Designing a minibinder against a GNAT family acyltransferase

The site on this target, a predicted GNAT family N-acyltransferase from Peptococcus, poses a mixed chemical problem. Strands lie beside a helix rich in alanine and leucine, with charged side chains scattered around them. A binder has to cover the nonpolar surface while leaving polar groups with either a partner or access to water.

The target sequence is: MVKVQWGMPAEAEAIRRTVFIEEQAFVEEFDALDDLALHLVVYDDDVPVGTARVFSNPDEPEIYRIGRVAVSKRSRKSGAGRRVMALAEALILAQGGQRVELHAQAQAKGFYEKCGYQQQGPGFMEEDCPHVLMVKELVLR

The starting design, a helical minibinder of 66 residues, is: MSKEEKEELLQKLAEELQEIFEELGEERESGISEEEIDELLREYYKEFGVPYEEFKEFFKRYFIKQ

Structure prediction before any mutation:
């Protein structure tokens, strides 16, 4: 089972609250992009286990950002994270996106590298947590 | 296409891809052949307006690693 919708579904809110607020202590987790983005929720046995949101700047419609990637703790070794990323990238490709950018927590860099992302530029601080810009081209020539 | 129609199309695309992942889920840990991916994608290609070759190349980059 999978859910795709504009605006944040309750399941995505719940997963993000658990992962980012409760586990990681982020303060400003929700923002205005939640109302504008396309949201994805993946399920295991009718249980929501992973989510992401995708959006693009209208001035650069070929470039999408994936953000708020979260997987429930129990599902982190089951391939759910890669499934979230694969589905998000396919949804981006279907909308005409060609390049994906994301702000990865530095500790998660290895996960995104396995998904085919590469760090661009130096690390930076966001929400008092080290991050890196990670990029991937979806369309190769 | 309306925003609502686009949402419905993207929802259906995600459902089809999720079914592919469920069929490949146990084999993803060990990898799968390009032939198996090609066979699965032929069943879903006609329902989407997305170019078959782009989806095939996407799946090859994601699943064919052995």
């Amino acid at each position: 089972m999978v859910k795709v919708q504009w605006g944040m579904p309750a399941e995505a809110e719940a997963i993000r609250r658990t992962v980012f607020i409760e586990e990681q202590a982020f303060v400003e987790e929700f923002d205005a992009l939640d109302d504008l983005a396309l949201h994805l929720v993946v399920y295991d046995d009718d249980v929501p286990v992973g989510t992401a949101r995708v959006f693009s700047n209208p001035d650069e419609p070929e470039i999408y950002r994936i953000g708020r990637v979260a997987v429930s703790k129990r599902s982190r070794k089951s391939g759910a994270g890669r499934r979230v990323m694969a589905l998000a990238e396919a949804l981006i490709l279907a909308q005409g996106g060609q390049r994906v950018e994301l702000h990865a927590q530095a500790q998660a860099k290895g996960f995104y590298e396995k998904c085919g992302y590469q760090q661009q530029g130096p690390g930076f601080m966001e929400e008092d947590c080290p991050h890196v810009l990670m990029v991937k081209e979806l369309v190769l020539r | 296409m309306s925003k609502e129609e686009k949402e419905e199309l993207l929802q259906k695309l995600a459902e089809e891809l999720q079914e592919i992942f469920e069929e490949l889920g146990e084999e993803r840990e060990s990898g799968i052949s390009e032939e198996e991916i090609d066979e699965l994608l032929r069943e879903y290609y006609k329902e989407f307006g997305v170019p078959y070759e782009e989806f095939k190349e996407f799946f090859k980059r994601y699943f064919i690693k052995q």

All structures and effects described here come from computer prediction, and none is measured. Each variant is made from the working design, meaning the best so far, which at first is the starting design. Mutations are always in the binder, and the target's residues are marked as such.

Binder E7 lies against target Q5 and W6 and hydrogen bonds to the W6 backbone. L13 grazes target A90 and A94, and L17 rests on target L87. How does the E7K, L13M, L17F variant fare against the working design? It is predicted to fare far worse, and cannot be placed reliably on the target. Lysine cannot accept a hydrogen bond as glutamate can, which may matter, but any of the three mutations could contribute.

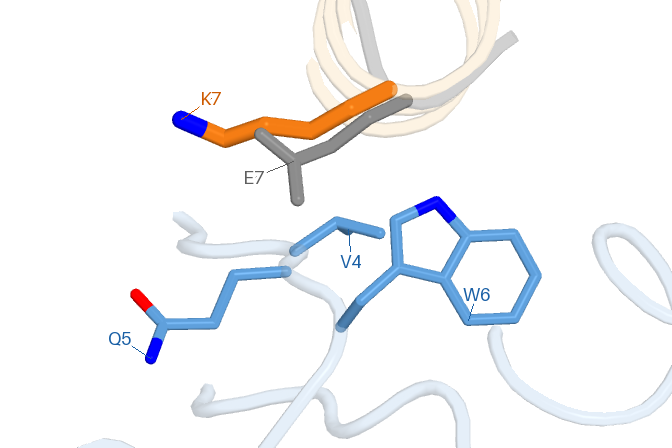
E7K beside target V4, Q5 and W6, with the old side chain gray, the new one orange and target residues blue. In every panel, a dashed line is a polar contact in that particular model; some don't hold up in repeat predictions, and the text doesn't count them.

Say we engineer E7D alone, shortening the side chain that reaches target W6. Gain, loss, or no real change in binding? A large predicted loss, again with no dependable binding position. Aspartate keeps the charge, so the likely requirement is glutamate's reach to the target backbone.

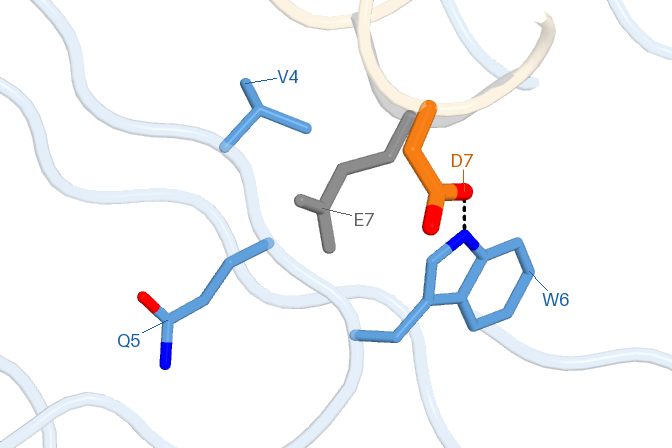
E7D beside target V4, Q5 and W6.

Binder V50 sits on target A94, while R61 hydrogen bonds to the backbone of target L138 and leans on L140. Would the V50N, R61K variant be a stronger or a weaker candidate? Weaker, the prediction suggests. Neither new residue keeps a lasting contact, and binder Y62 leaves target A86. Polar asparagine may suit the alanine poorly, and lysine may not reproduce arginine's hydrogen bonding geometry.

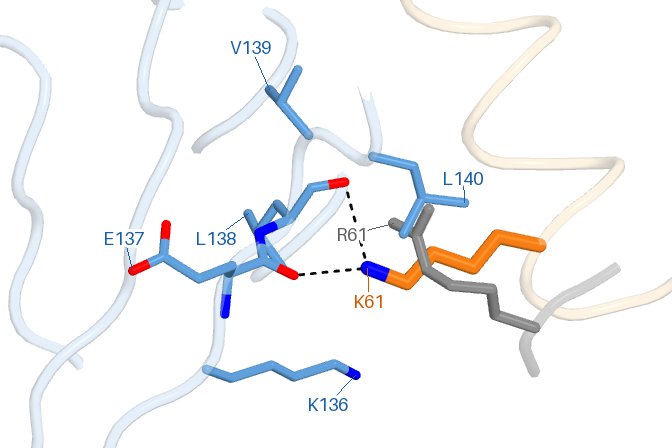
R61K near target K136, L138 and L140.

Binder K6 lies against target Q95, and E54 just brushes target L93. Would the K6A, E54D variant bind more weakly than the working design, or more strongly? More weakly, as modelled. D54 meets target V139 and binder Q18 gains a hydrogen bond to the backbone of target M1, but A6 holds nothing and R61 slips off target L140. The lost packing may outweigh the gains.

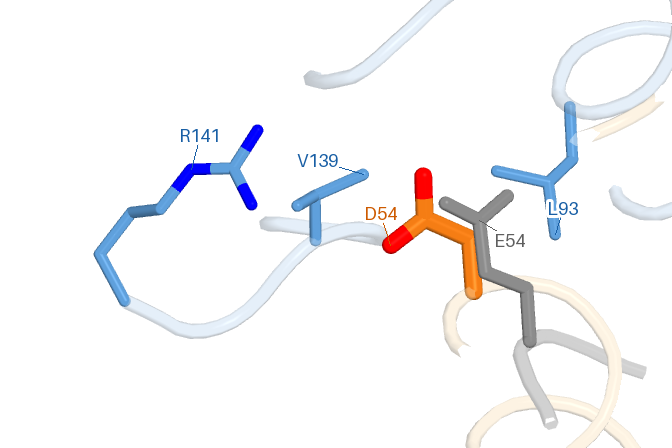
E54D near target L93, V139 and R141.

Binder L10 nestles among target L38, L91 and Q95, between K6 on target Q95 and A14 on target V2. How does the K6Y, L10I, A14F variant fare? Far worse in the prediction, with no trustworthy arrangement of the complex. A differently branched side chain at position 10 or a large ring at 14 could spoil a close fit, though neither is tested alone.

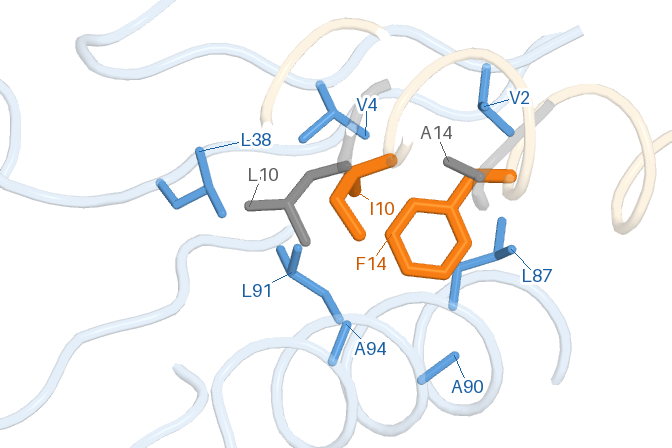
L10I and A14F among target V2, V4, L38, L87 and L91.

Binder Q11 hydrogen bonds to the backbone of target V2 and V4. Say we introduce Q11N with V50W and R61Y, also replacing the residues on target A94 and L138. Gain, loss, or no real change? No real change is predicted. N11 keeps only the bond to target V4, W50 still covers A94, and Y61 bonds instead to the backbone of target K114, C115 and G116. Binder F55 also reaches target A90. Gains and losses may cancel, and the variant is not carried forward.

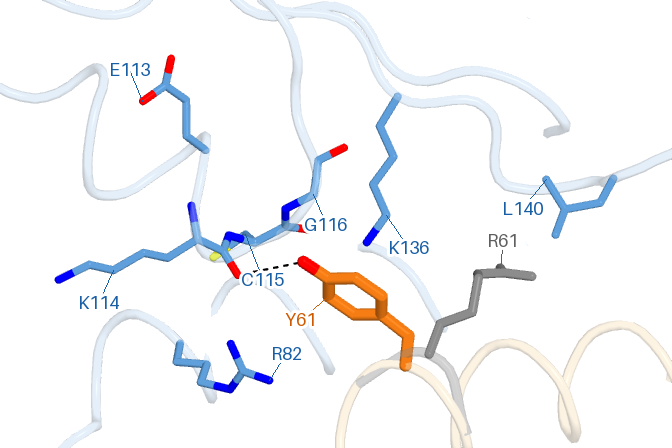
R61Y with target K114, C115, G116 and L140.

Binder E15 rests on target V2, Q18 skims target V2, V42, L87 and nearby residues, and Y62 covers target A86. Would E15D, Q18K and Y62P make a stronger or a weaker candidate? Much weaker, by prediction, and no reliable complex emerges. Proline tends to disrupt helices, making Y62P in the third helix a plausible cause, but the other mutations cannot be excluded.

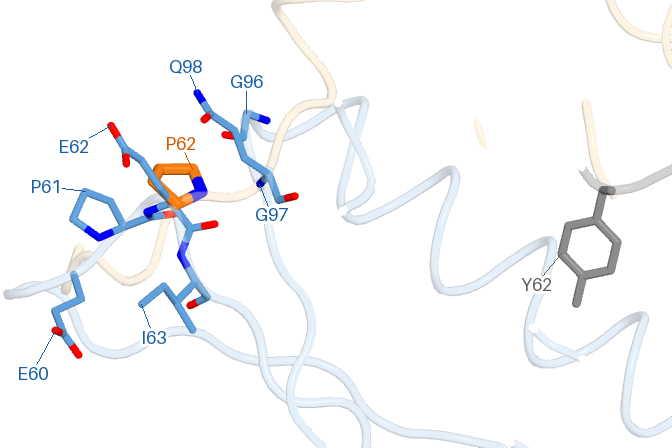
Y62P, with the variant overlaid on the earlier design's pose, and target E60 to I63 and G96 to Q98.

Binder R28 sits in a loop with no lasting hold on the target. Would the R28E variant bind more weakly or more strongly? Probably neither, as the two are predicted to be roughly equal. E28 is just as detached, which may explain why reversing the charge is tolerated. Binder F55 picks up target A90, but the working design stays unchanged.

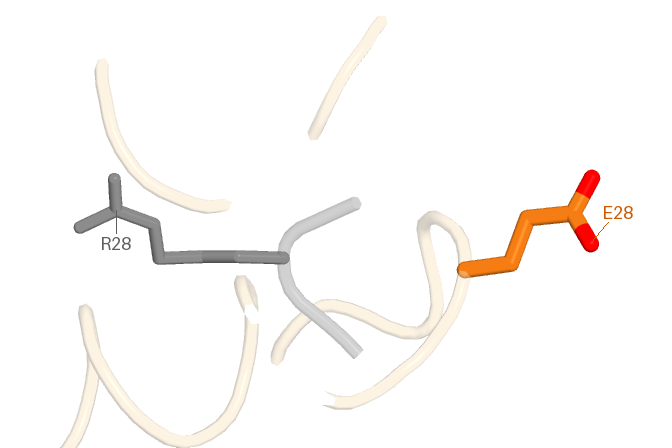
R28E, with the old binder overlaid on the new pose and no target residue near enough to draw.

Binder F21 lies across target R83, A86 and L87. How does F21S fare when combined with E15N, beside target V2, and R28A in the loop? It is predicted to fare far worse, without a settled position on the target. Serine cannot cover the nonpolar surface that a phenyl ring does, which is one likely reason. Changing E15 may also cost something.

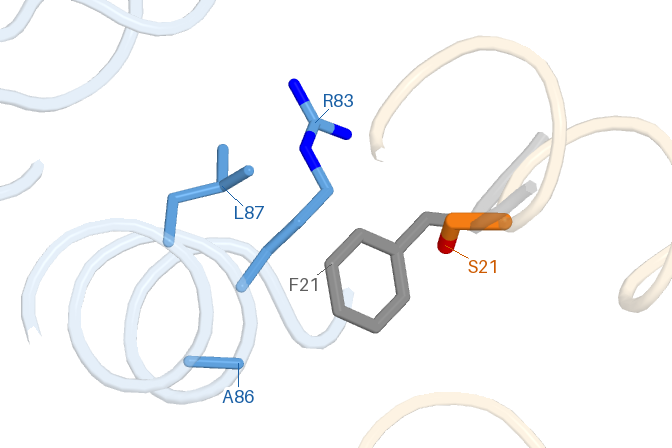
F21S beside target R83, A86 and L87.

Say we engineer E54F, putting a ring where glutamate only brushes target L93. Gain, loss, or no real change? No real change in computed binding, so the mutation is not kept. F54 settles against target L93 and V139, and the contacts do not explain why this brings no benefit.

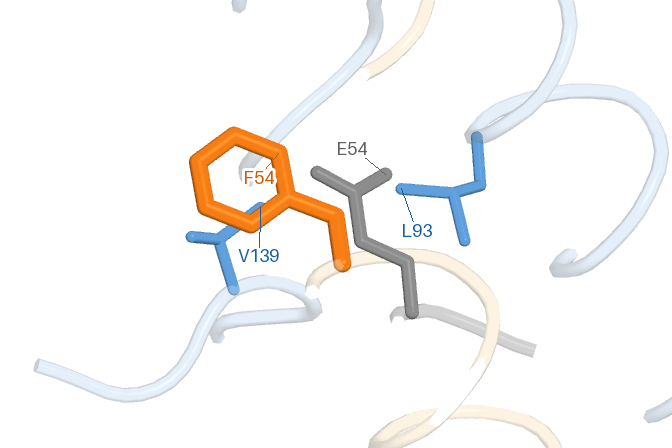
E54F beside target L93 and V139.

Would E54I, replacing that same glutamate near target L93, give a stronger or a weaker candidate? Stronger, the prediction suggests, and it becomes the working design. I54 meets target V139, and binder F59 comes onto target A90. Since phenylalanine brings no gain, nonpolar character alone seems insufficient. Isoleucine's shape may let the third helix seat better.

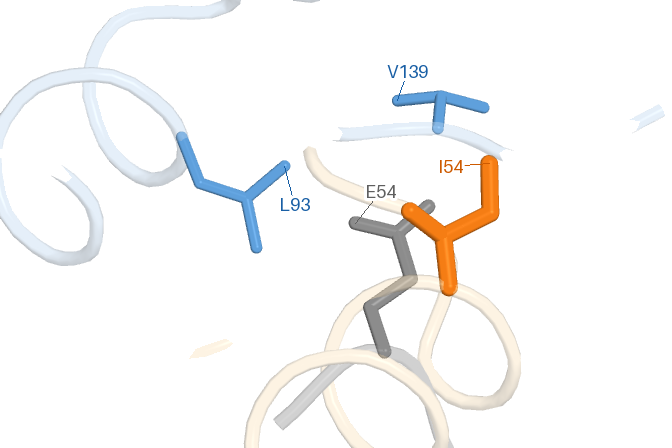
E54I beside target L93 and V139.

Binder K3 lies against target W6 and forms a backbone hydrogen bond with it, while L13 grazes target A90 and A94. Would the K3R, L13F variant bind more weakly or more strongly? More strongly, as modelled, and both mutations are carried forward. R3 repeats lysine's contacts, whereas F13 now presses on both target alanines. Their small side chains plausibly leave room for a ring, although the two mutations are not tested separately.

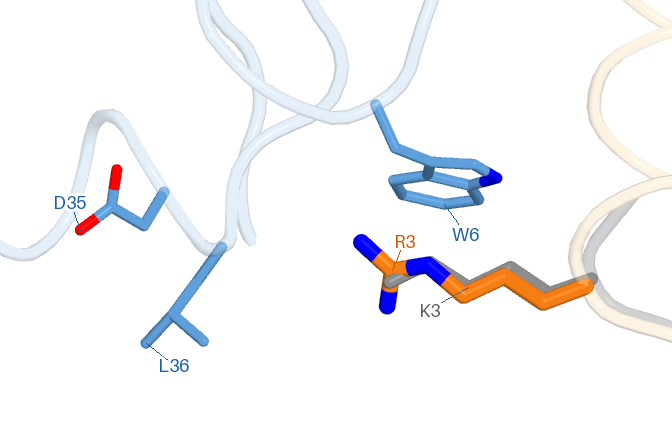
K3R near target W6, D35 and L36.

Binder G49 is a loop residue with no regular target partner. How does the G49I variant fare against the working design? Worse, in the prediction. I49 reaches target A94 and V50 gains target L93, but binder F48 loses A94, F58 loses target L138, and R3 loses its hydrogen bond to target W6. The loop may need glycine's flexibility, so that a local contact comes at the expense of the wider fit.

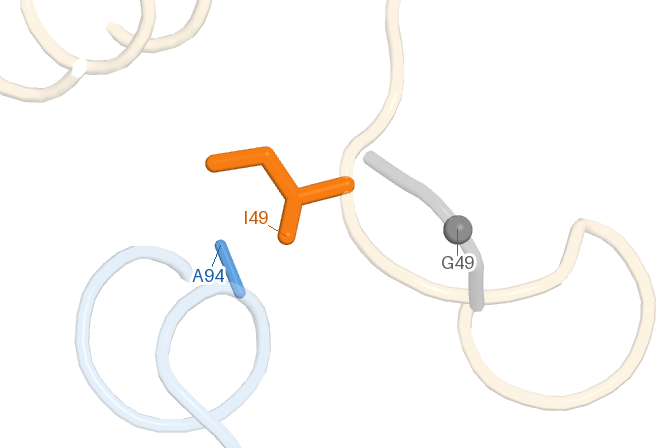
G49I near target A94, with the old binder overlaid on the new pose.

In the working design, Q18 touches target M1, V2 and L87, R42 has no stable contact, and R61 sits near the similarly charged target K136. Say we introduce Q18M, R42E and R61E. Gain, loss, or no real change? A predicted gain, and all three join the working design. M18 spreads over target V2, V42, R83 and L87, while E61 forms a salt bridge with target K136 despite the nearby acidic E89. E42 stays free, and Q11 loses its packing against target V4. Better nonpolar coverage and charge pairing are both plausible reasons, with neither isolated.

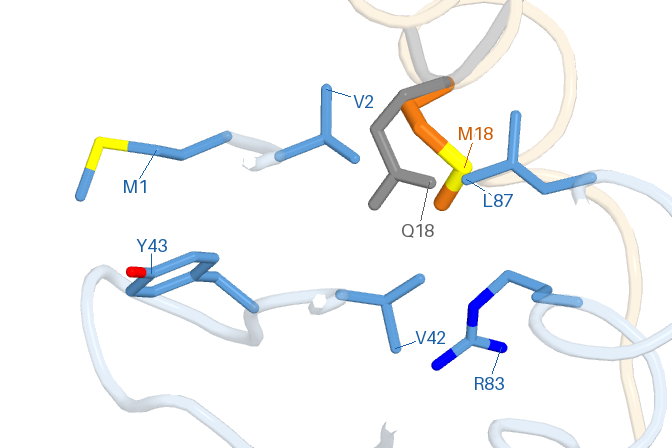
Q18M among target M1, V2, V42, R83 and L87.

Binder Y62 still covers target A86, and R28 remains unengaged. Would the R28E, Y62K variant be a stronger or a weaker candidate? Far weaker, by prediction. E28 finds no partner, and K62 forms a salt bridge with target E89 but lies close to positive target K136. Because R28E is neutral in the starting design, suspicion falls on Y62K.

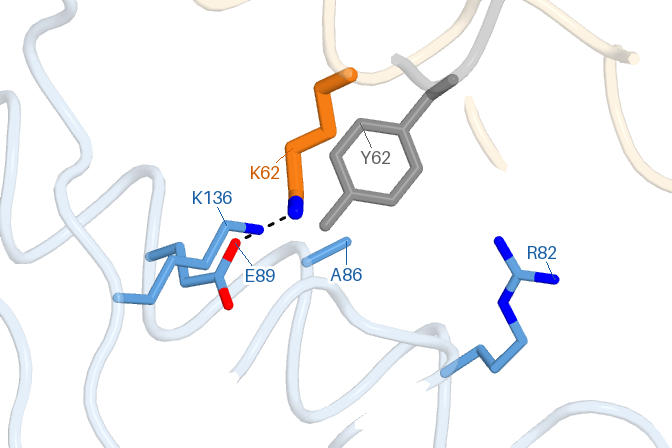
Y62K with target R82, A86, E89 and K136.

Binder E22 has no lasting contact, and F55 rests on target L93 and A94. Would a variant combining E22D and F55M with Y62K, over target A86, bind more weakly or more strongly? Much more weakly, as modelled. D22 stays free and M55 keeps both partners, while K62 again sits near target E89 and K136, and binder M18 loses target R83. The shared Y62K is the likeliest cause.

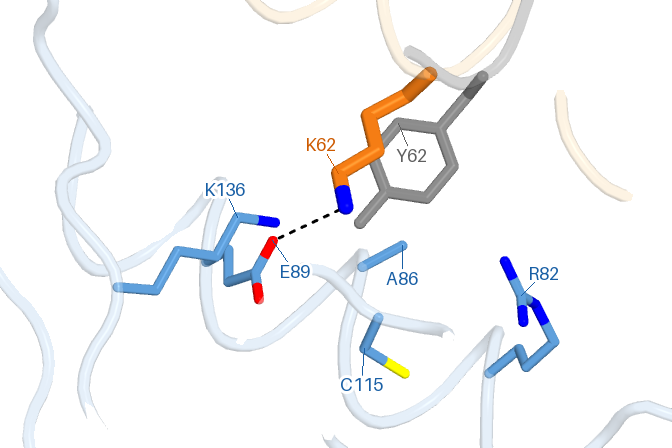
Y62K with target A86, E89, C115 and K136.

How does Y62K fare alone, with only the ring over target A86 replaced? It is predicted to fare far worse, so this mutation is enough for a large loss. K62 touches target A86 and pairs with E89, yet remains near K136, and binder M18 loses target V42 and R83. The salt bridge apparently cannot make up for the missing ring and the neighbouring positive charge.

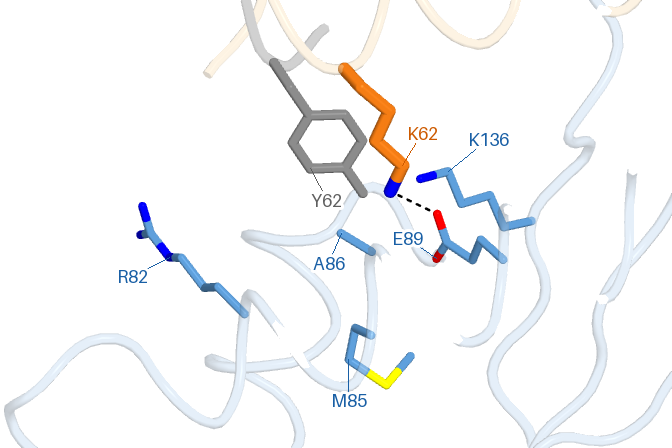
Y62K with target M85, A86, E89 and K136.

Say we engineer E22V, at a position without a target partner, and I54V, trimming the residue on target V139. Gain, loss, or no real change? A loss is predicted. V22 remains free and V54 still meets target V139, so the contacts offer no clear explanation. Valine may fill the space at 54 less well, or may destabilize the first helix at 22.

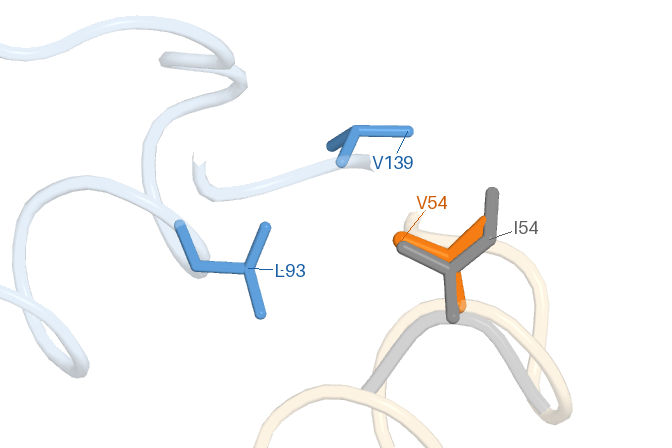
I54V beside target L93 and V139.

Binder K6 now only grazes target Q95, L9 has no regular contact, and loop residue G25 skims target S78, G79 and R82. Would K6F, L9K and G25V make a stronger or a weaker candidate? Far weaker, the prediction suggests. F6 lies on target Q95 and Y62 gains target R82 and E89, but K9 and V25 hold nothing. Binder R3 loses its hydrogen bond to target W6, L10 leaves target Q95, and M18 leaves target V42. Together the mutations may shift the first helix.

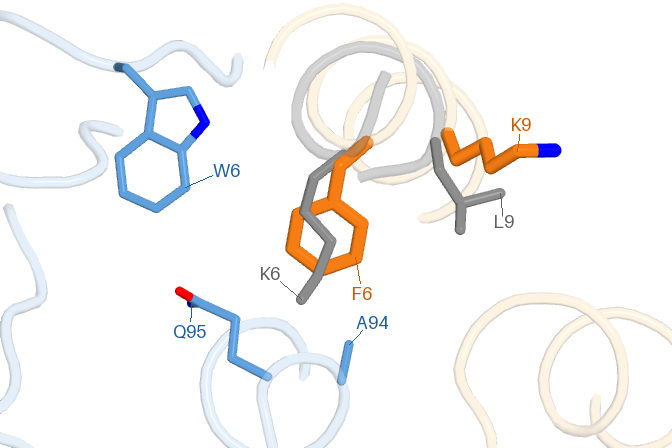
K6F and L9K near target W6, A94 and Q95.

The best design overall carries K3R, L13F, Q18M, R42E, E54I and R61E. It is predicted to be a far better candidate than the start, and its interface is modelled with confidence.

Its sequence is: MSREEKEELLQKFAEELMEIFEELGEERESGISEEEIDELLEEYYKEFGVPYEIFKEFFKEYFIKQ

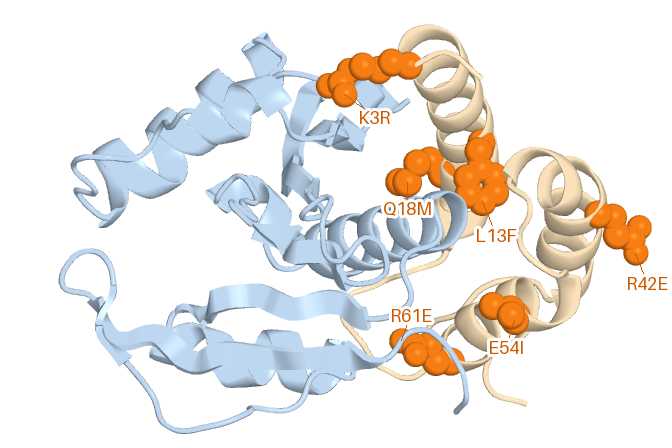
The whole final complex, with the target pale blue, the binder pale orange and side chains that differ from the start as orange spheres.

The predictions favor a binder whose first helix hydrogen bonds to the backbone of target V2, V4 and W6. Glutamate at binder position 7 appears to need its full length, and is accompanied by glutamine at 11 and arginine or lysine at 3. The same helix supplies nonpolar cover, with L10 on target L38 and L91, F13 on target A90, a small A14 on target V2, M18 across target V42 and L87, and F21 on target A86. Most of these preferences are inferred from combined mutations.

On the third helix, they favor isoleucine at 54 against target V139 and tyrosine at 62 over target A86, with phenylalanines at 55, 58 and 59 covering the region of target A90 and L93. Glutamate at 61 suits target K136, though its separate worth is untested. They argue against shortening E7, putting lysine at 62 or replacing G49 with a bulky branched residue, and more generally against adding a local contact that disturbs packing elsewhere.